# Editing a minibinder against a DUF4440 protein

The target is a DUF4440 domain-containing protein from Flavobacteriia.

Target sequence: MSNKLIKLLTVFLFSCFLTNAQESDKKDYPLKADVETIDGIIKAYYEIISGPAGEPINFQRDKSLHYENALILFSGTDNDKIYNDIVNVFDFHKNSAKTKPGIWEYEIERDTHQYGNIANVWSTFGVKEKVDGTFKAKGISSVQLYHDGNRWWILSWLTQSEKTDSLTKK

Starting binder sequence: RRRSPEESEEYAARVRAAAEEARRAMRNEGISRGQVVYAAYIFYLLADEDNRELVLSVGEELLKELD

Backbone model:
């Protein structure tokens, strides 16, 4: 099977997914399990961002986890150059399927610090290109959360990742 | 396992195809800075060493085009 045919089929399926996502909008968010506990909201996020290429994320579920103006910082280092980008989470995930490759992101471990209605989660994650593949990168997210009296909210993400072939150098 | 040379070229082609889709979206329905950053970030995380510079340069070009 030629590479051109595979690429053409991928583009076609990508378009179909966007159409289906629009038609199947569900409105029962937030899910109680997603927002009643810190564990629930962190697990929900990893479920949301994982999936094959061309499959849109569940934007309404994602929106239900985050404060309206939640920010995410992406930081990384390549050849001693630091890359930083800060974006609004909703702007980040809106219609992302059209340009996003497939990815599976897994939490490896978590350290949670909570005092009353505030919390930080130090989440170690790994990413794979295929569900049964090897980790291509690992990183840490520093996640700020707050409880409003009824439920938990994600306020912000600071995320830095390293390629697995460079993690042993330091 | 690392990608073969053929798989690496297929990956590069996917990066370039995604960039052209982003440019098409810029001209038509619009695309946000966040969408470009997210796609570039994911492509970078999944890239082997020989595709990293391509992903970063394509991402930077797209962000300049949005500005």
């Amino acid at each position: 099977m030629s590479n051109k045919l595979i690429k053409l089929l991928t583009v076609f399926l990508f378009s179909c997914f966007l159409t289906n996502a629009q038609e199947s909008d569900k409105k029962d968010y937030p899910l109680k399990a997603d927002v009643e506990t810190i564990d629930g909201i962190i697990k929900a996020y990893y479920e949301i961002i994982s999936g094959p290429a061309g499959e849109p994320i569940n934007f309404q579920r994602d929106k239900s986890l985050h404060y309206e103006n939640a920010l995410i910082l992406f930081s990384g280092t390549d050849n001693d150059k630091i890359y930083n980008d800060i974006v609004n989470v909703f702007d980040f995930h809106k219609n992302s399927a059209k340009t996003k490759p497939g990815i599976w992101e897994y939490e490896i471990e978590r350290d949670t610090h909570q005092y009353g209605n505030i919390a930080n989660v130090w989440s170690t994650f790994g990413v794979k290109e295929k569900v049964d593949g090897t980790f291509k990168a690992k990183g840490i997210s520093s996640v700020q959360l707050y409880h409003d009296g009824n439920r938990w909210w994600i306020l912000s993400w600071l995320t830095q990742s390293e390629k697995t072939d460079s993690l042993t150098k330091k | 396992r690392r990608r073969s040379p053929e798989e690496s070229e297929e990956y590069a082609a996917r990066v370039r195809a995604a960039a052209e889709e982003a440019r098409r979206a810029m001209r038509n329905e619009g695309i946000s800075r966040g969408q470009v950053v997210y796609a570039a970030y994911i492509f970078y995380l999944l890239a082997d060493e020989d595709n990293r510079e391509l992903v970063l340069s394509v991402g930077e070009e797209l962000l300049k085009e949005l500005d």

All structures and binding outcomes described here are computed predictions, not measurements.

## 1. Y41->Q + E60->V

With Y41->Q + E60->V, the candidate is predicted to bind far worse than the starting binder. Y41, on binder helix 2, rests against target F74, while E60 on helix 3 forms a salt bridge with target K81. Glutamine gives up the aromatic ring and valine the charge, and the model finds no reliable binding position. Either edit could be responsible. The starting binder remains the working design, which changes only when a candidate improves on it.

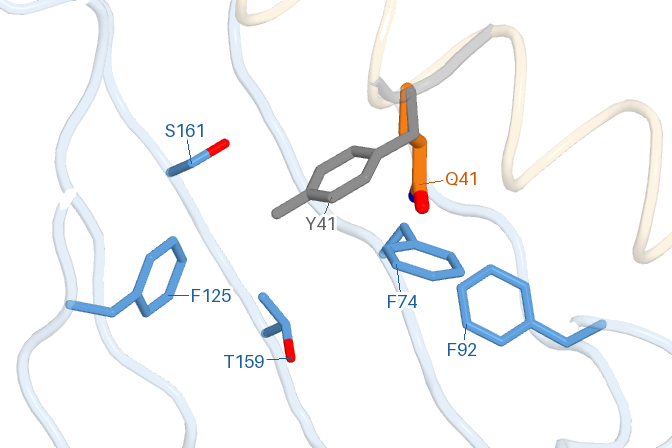
Y41->Q overlaid on the earlier pose, with the old side chain gray, the new one orange, and target residues including F74, F92 and S161 blue. Each close-up shows one of several predicted models, with close polar atoms joined by dashes; only those that persist from model to model count as bonds in the text.

## 2. E49->P

E49->P makes a poorer predicted binder. E49 only grazes target D165, so there is little direct contact to lose, yet the binder's placement becomes uncertain. The residue lies at the start of helix 3, and proline's rigid backbone may disturb the preceding loop, where binder A47 and D48 hold target K163 and K136.

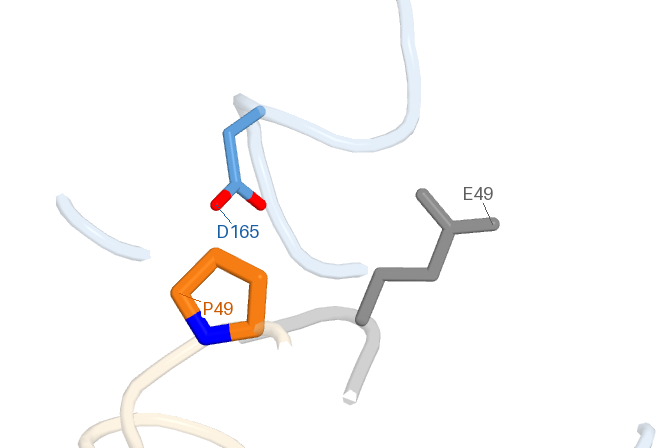
E49->P beside target D165.

## 3. Y38->W + A47->K

The calculation strongly disfavors Y38->W + A47->K. On helix 2, Y38 nestles among target F92, H93, S96 and K100, while the backbone of binder A47 hydrogen-bonds to target K163. No convincing complex remains after the edits. A new lysine so near target K163 could be repelled, but this pair cannot separate that effect from the effect of the larger ring.

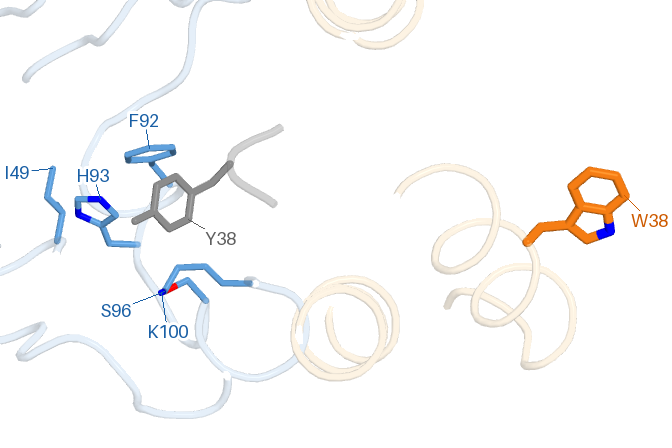
Y38->W superimposed on the earlier pose, among target F92, H93, S96 and K100.

## 4. R3->Q + E21->G + F43->R

Predicted affinity is lower with R3->Q + E21->G + F43->R. Near the binder's N-terminus, R3 pairs with target E129. E21 on helix 1 skims target K98 and T99, and F43 on helix 2 lies against target P101. The candidate cannot be placed reliably. The lost salt bridge, a helix-loosening glycine and a charge at a nonpolar contact are all plausible causes.

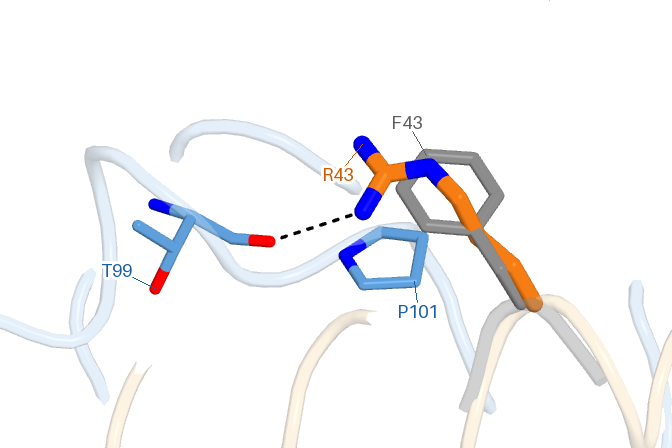
F43->R with target T99 and P101.

## 5. L45->H + L46->A

By the model, L45->H + L46->A leaves the candidate much less likely to bind. These leucines close helix 2. L45 covers target V127 and A137 and bonds through its backbone to target K163, while L46 leans on target E129 and K136. A polar ring and a small methyl group probably cover this surface less well, although the predicted complex is too uncertain to show how.

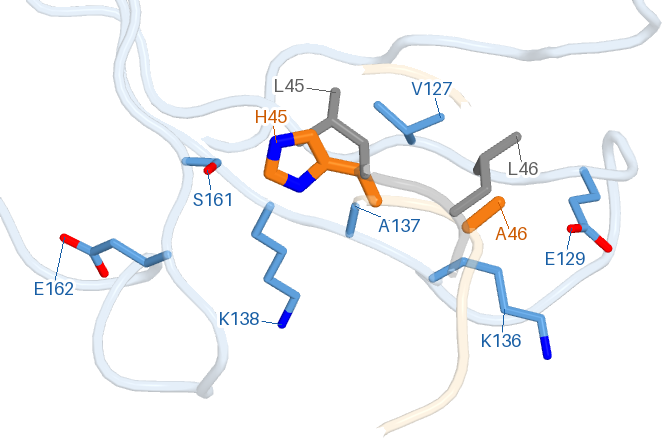
L45->H + L46->A near target V127, E129, K136 and A137.

## 6. A18->H + R33->K

A18->H + R33->K leaves predicted affinity about the same. On helix 1, H18 makes a hydrogen bond to target T99, which alanine hardly reaches. On helix 2, K33 fails to keep arginine's salt bridge to target D85, and binder V37 slips away from target F74 and D85. Gains and losses may cancel, or may all be minor. Neither edit is kept.

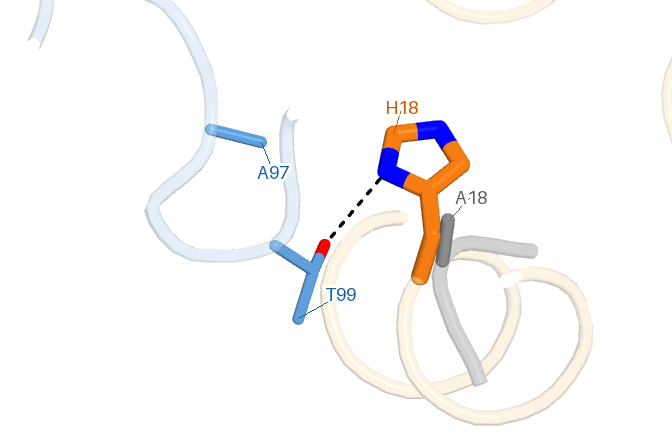
A18->H alongside target A97 and T99.

## 7. L45->Q

The L45->Q candidate is predicted to bind about as well as the working design. Glutamine still touches target V127, trades target A137 for S161, and loses the backbone hydrogen bond to target K163. Its methylene groups may stand in for part of leucine, suggesting that this position accepts some polarity. With no gain, leucine stays.

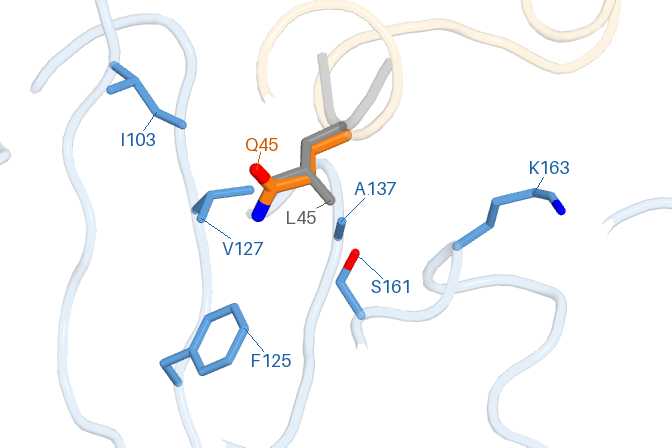
L45->Q among target V127, A137, S161 and K163.

## 8. E10->Y + G34->T

E10->Y + G34->T is disfavored by the calculation. E10 on helix 1 has no lasting contact with the target, whereas the backbone of G34, early in helix 2, hydrogen-bonds to target D91. The candidate has no dependable pose. Threonine's branched side chain may obstruct a close approach that glycine allows, though the tyrosine cannot be ruled out.

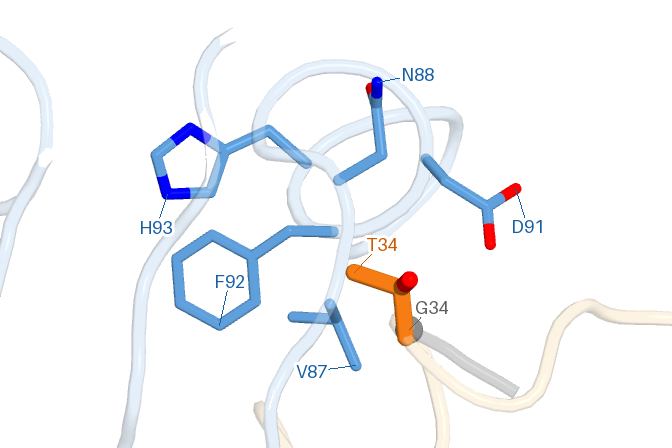
G34->T laid over the earlier pose, near target V87, D91 and F92.

## 9. I31->M + Y38->W + E60->R

I31->M + Y38->W + E60->R makes a better predicted binder. In the loop before helix 2, M31 settles against target T99, which isoleucine only brushes. W38 keeps tyrosine's neighbors and also reaches target I57, as suits a larger nonpolar ring. R60 gives up the salt bridge to target K81 and hydrogen-bonds to the backbone of target S166 and K169. Elsewhere, binder A40 meets target L167.

No single edit can take the credit, and all three enter the working design. Since tryptophan is acceptable here, A47->K becomes the likelier culprit in candidate 3.

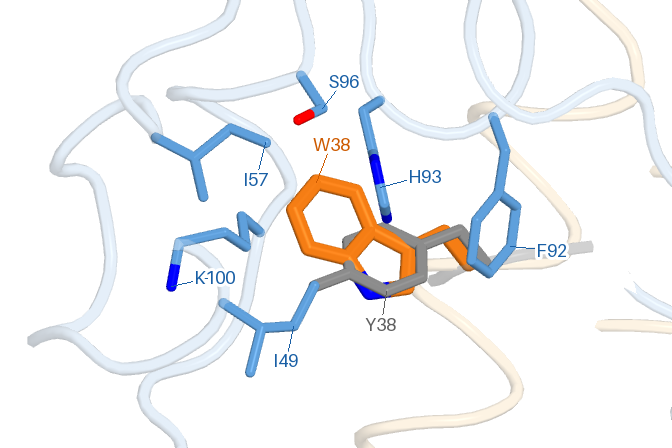
Y38->W surrounded by target I49, I57, F92, H93, S96 and K100.

## 10. Y44->V + L45->F

Predicted affinity is far lower after Y44->V + L45->F. Late in helix 2, Y44 lies along target K163 and D165, hydrogen-bonding to the target loop that spans them. Valine has neither tyrosine's reach nor its hydroxyl, and phenylalanine may be too bulky where L45 meets target V127. Either could explain why the model no longer settles on a complex.

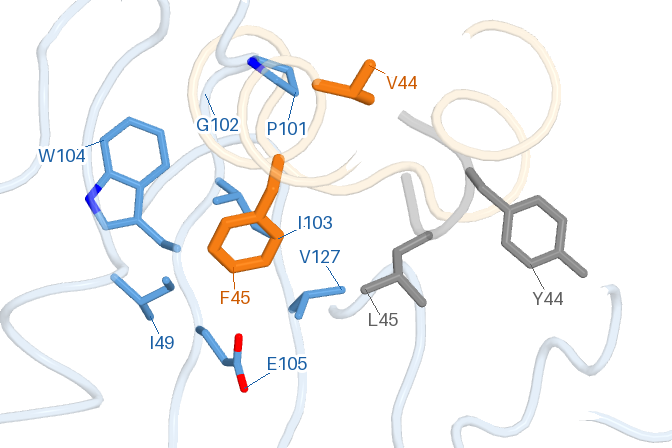
Y44->V + L45->F overlaid on the earlier pose, with target P101, I103 and V127.

## 11. E21->R + R52->Q + L63->K

With E21->R + R52->Q + L63->K, the model finds binding less likely. R21 hydrogen-bonds to the backbone of target K98, replacing glutamate's packing against target K98 and T99. On helix 3, Q52 loses the salt bridge to target D165, while K63 exchanges a faint contact with target L167 for a salt bridge to target D85. Binder Y44 also loses its bond to target T164. The new interactions apparently do not repay a looser hold on that target loop.

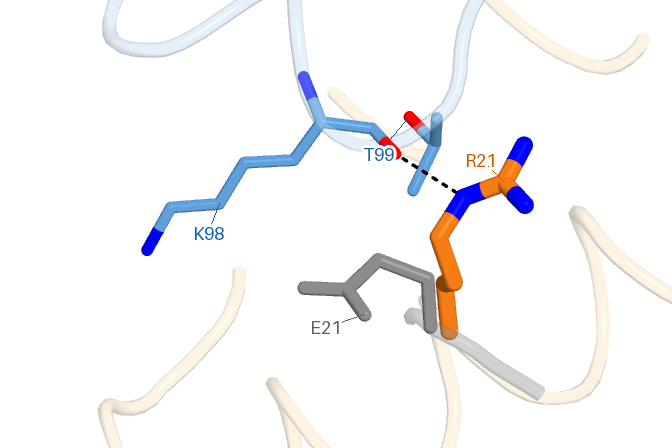
E21->R next to target K98 and T99.

## 12. M31->H + S32->Y + V37->F

M31->H + S32->Y + V37->F yields a much poorer predicted binder. In the working design, M31 touches target T99, S32 hydrogen-bonds to the side chain and backbone of target D91, and V37 fits against target V87 and F92. Putting rings at all these positions probably crowds the start of helix 2, but there is no trustworthy pose to confirm it.

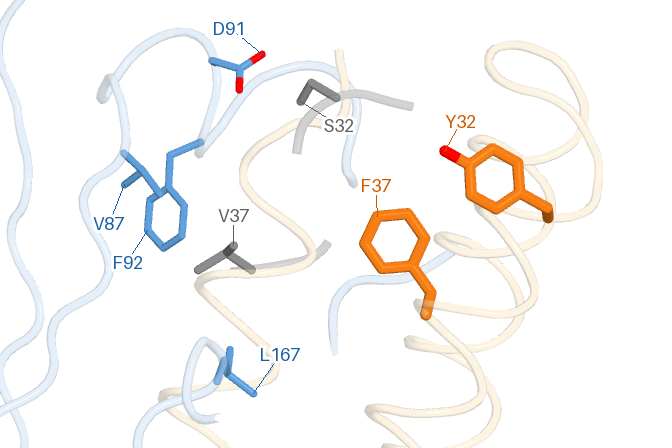
S32->Y + V37->F placed on the earlier pose, with target V87, D91, F92 and L167.

## 13. R33->M + L63->R

The R33->M + L63->R candidate is predicted to bind far worse. R33 now only skims target T168, L63 makes similarly light contact with target L167, and the edited binder has no well-defined placement. These slight contacts do not explain so large a loss.

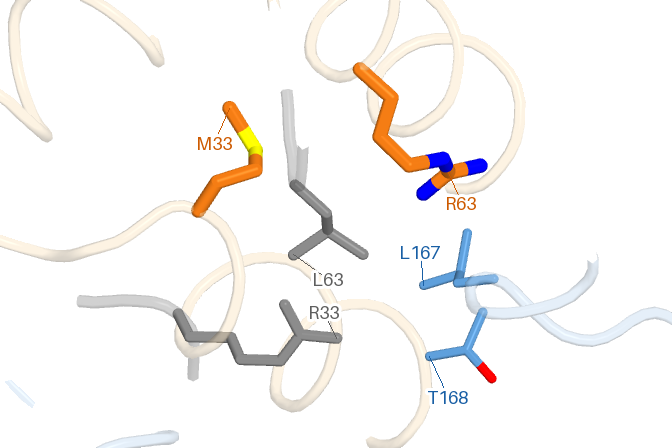
R33->M + L63->R superimposed on the earlier pose, beside target L167 and T168.

## 14. F43->L

F43->L is heavily disfavored by the calculation. F43 sits against target P101, and with leucine there the model cannot position the binder with confidence. Because this edit stands alone, it suggests that being hydrophobic is not enough here. Aromatic faces stack well on proline rings, an interaction that branched leucine cannot reproduce.

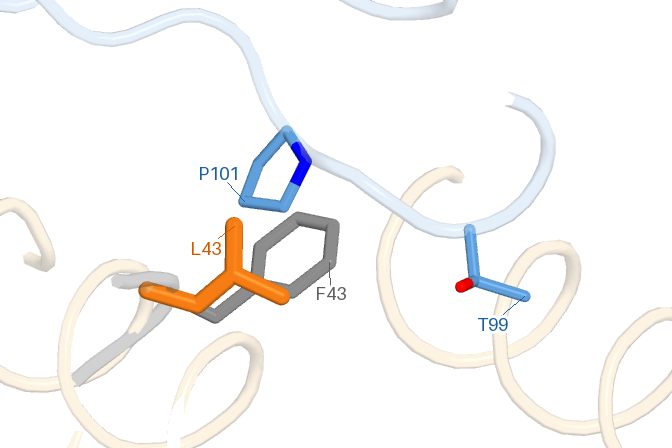
F43->L laid over the earlier pose, near target T99 and P101.

## 15. R1->S + Q35->D

Predicted affinity is higher with R1->S + Q35->D. At the binder's N-terminus, a backbone hydrogen bond to target K136 gives way to a bond between S1 and target T134. On helix 2, Q35 bonds to the backbone of target K94 and N95, whereas the shorter D35 bonds to the backbone and side chain of target H93 and tucks against target F92 and S96. Aspartate may fit this polar site more closely, though its effect is not isolated. Both edits are carried forward.

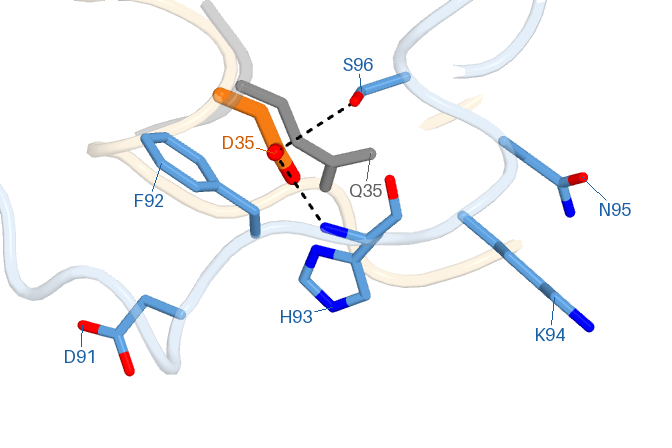
Q35->D with target F92, H93, K94, N95 and S96.

## 16. E53->R

E53->R makes the candidate less likely to bind, by the model. E53 on helix 3 has no stable target partner, while arginine forms a salt bridge with target D78. Binder R60 also pairs with that aspartate, and binder R52 loses its bridge to target D165. As in candidate 11, a salt bridge gained elsewhere seems a poor exchange for this one.

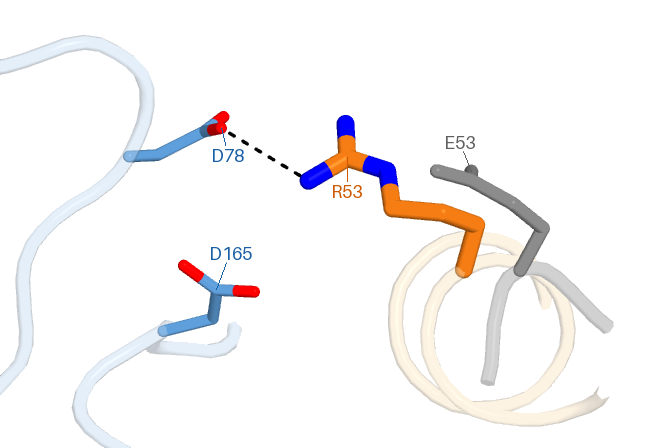
E53->R with target D78 and D165.

## 17. I42->S

The I42->S candidate is predicted to bind better. In helix 2, I42 contacts target P101 and I103, and serine retains only the proline contact. Meanwhile, binder A39 and F43 both gain contact with target K100. A smaller side chain may let the helix sit closer to this loop, outweighing the lost nonpolar surface. S42 joins the working design.

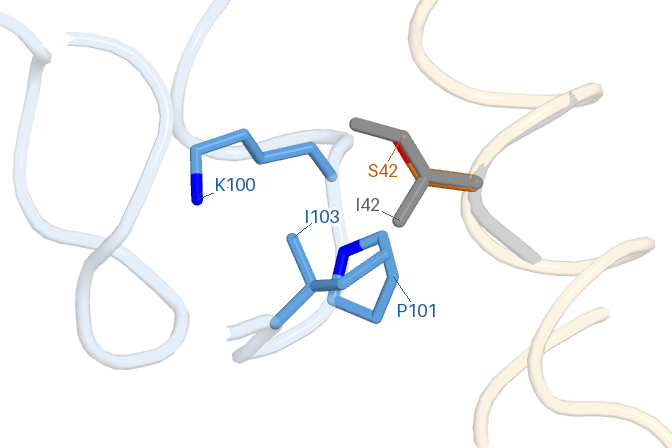
I42->S beside target K100, P101 and I103.

## 18. W38->G + L56->N + R60->F

W38->G + L56->N + R60->F sharply lowers predicted affinity. W38 fills the space among target I49, I57, F92 and K100, where glycine scarcely reaches F92. On helix 3, N56 loses leucine's contact with target D165, and F60 loses arginine's hold on target S166 and L167. Binder D35 also stops bonding to target H93. Emptying the tryptophan's site is probably costly, but all three edits remove contacts.

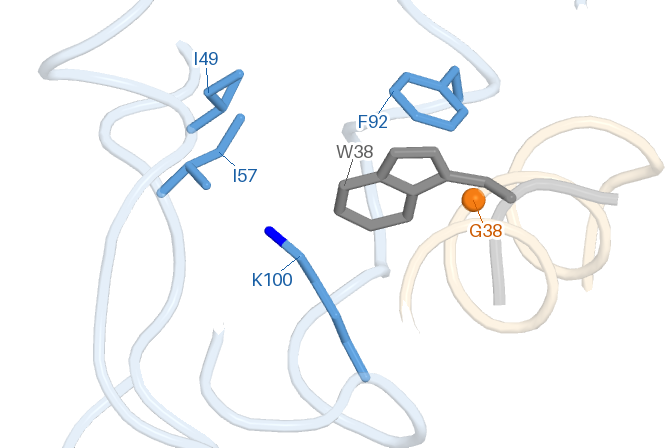
W38->G among target I49, I57, F92 and K100.

## 19. F43->T + R52->E

A far poorer predicted binder results from F43->T + R52->E. F43 covers target K100 and P101, while threonine only grazes the proline. Reversing the charge at binder position 52 moves its salt bridge from target D165 to K163, and helix 1 loses contacts with target T99 and E129. The missing ring is a likely cause given candidate 14, though the charge reversal may contribute. Neither edit is kept.

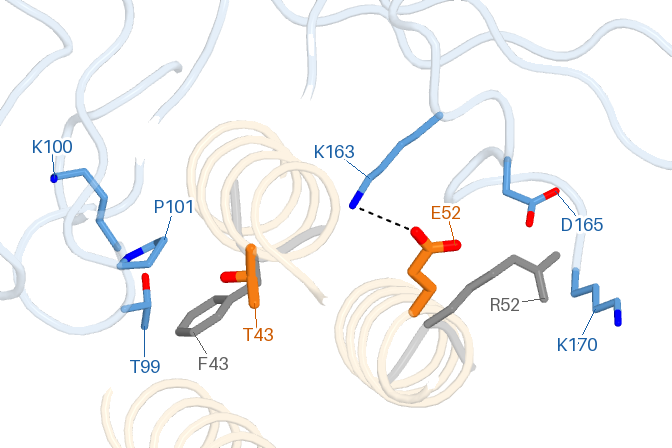
F43->T + R52->E with target K100, P101, K163 and D165.

## What the predictions favor

The best design is candidate 17, which is predicted to bind far better than the starting binder and has a confidently modelled interface. It carries R1->S + I31->M + Q35->D + Y38->W + I42->S + E60->R.

Final binder sequence: SRRSPEESEEYAARVRAAAEEARRAMRNEGMSRGDVVWAAYSFYLLADEDNRELVLSVGRELLKELD

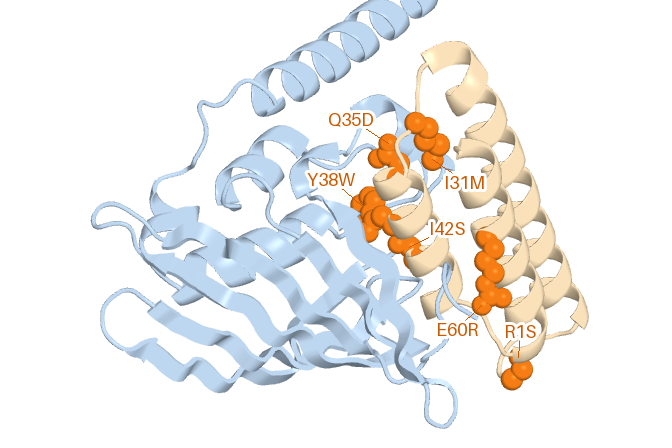
The final complex, with the target pale blue, the binder pale orange, and side chains that differ from the start as orange spheres.

The predictions favor an interface carried by binder helix 2 and its aromatic residues. The clearest case is F43 against target P101, where even leucine falls short. Evidence from combined edits also supports a large ring at binder position 38 beside target I57 and F92, Y41 against target F74, and Y44 along target K163 to D165. Between these rings, small serine is preferred to isoleucine at position 42. Leucines at 45 and 46 cover the target surface around V127 and K136, with glutamine tolerated at 45.

Around this core, the favored design uses short polar side chains, with S32 at target D91 and D35 at target H93, and a flexible M31 at target T99. From helix 3, the long, positive R52 and R60 reach target D165 and the backbone of target S166.

The calculations argue against removing the aromatic rings, putting proline at binder position 49, or giving up the R52 salt bridge for new ones elsewhere. Less certainly, because these edits come in groups, they also discourage added bulk at binder positions 32, 34, 37 and 45, and a positive charge at 47 beside target K163.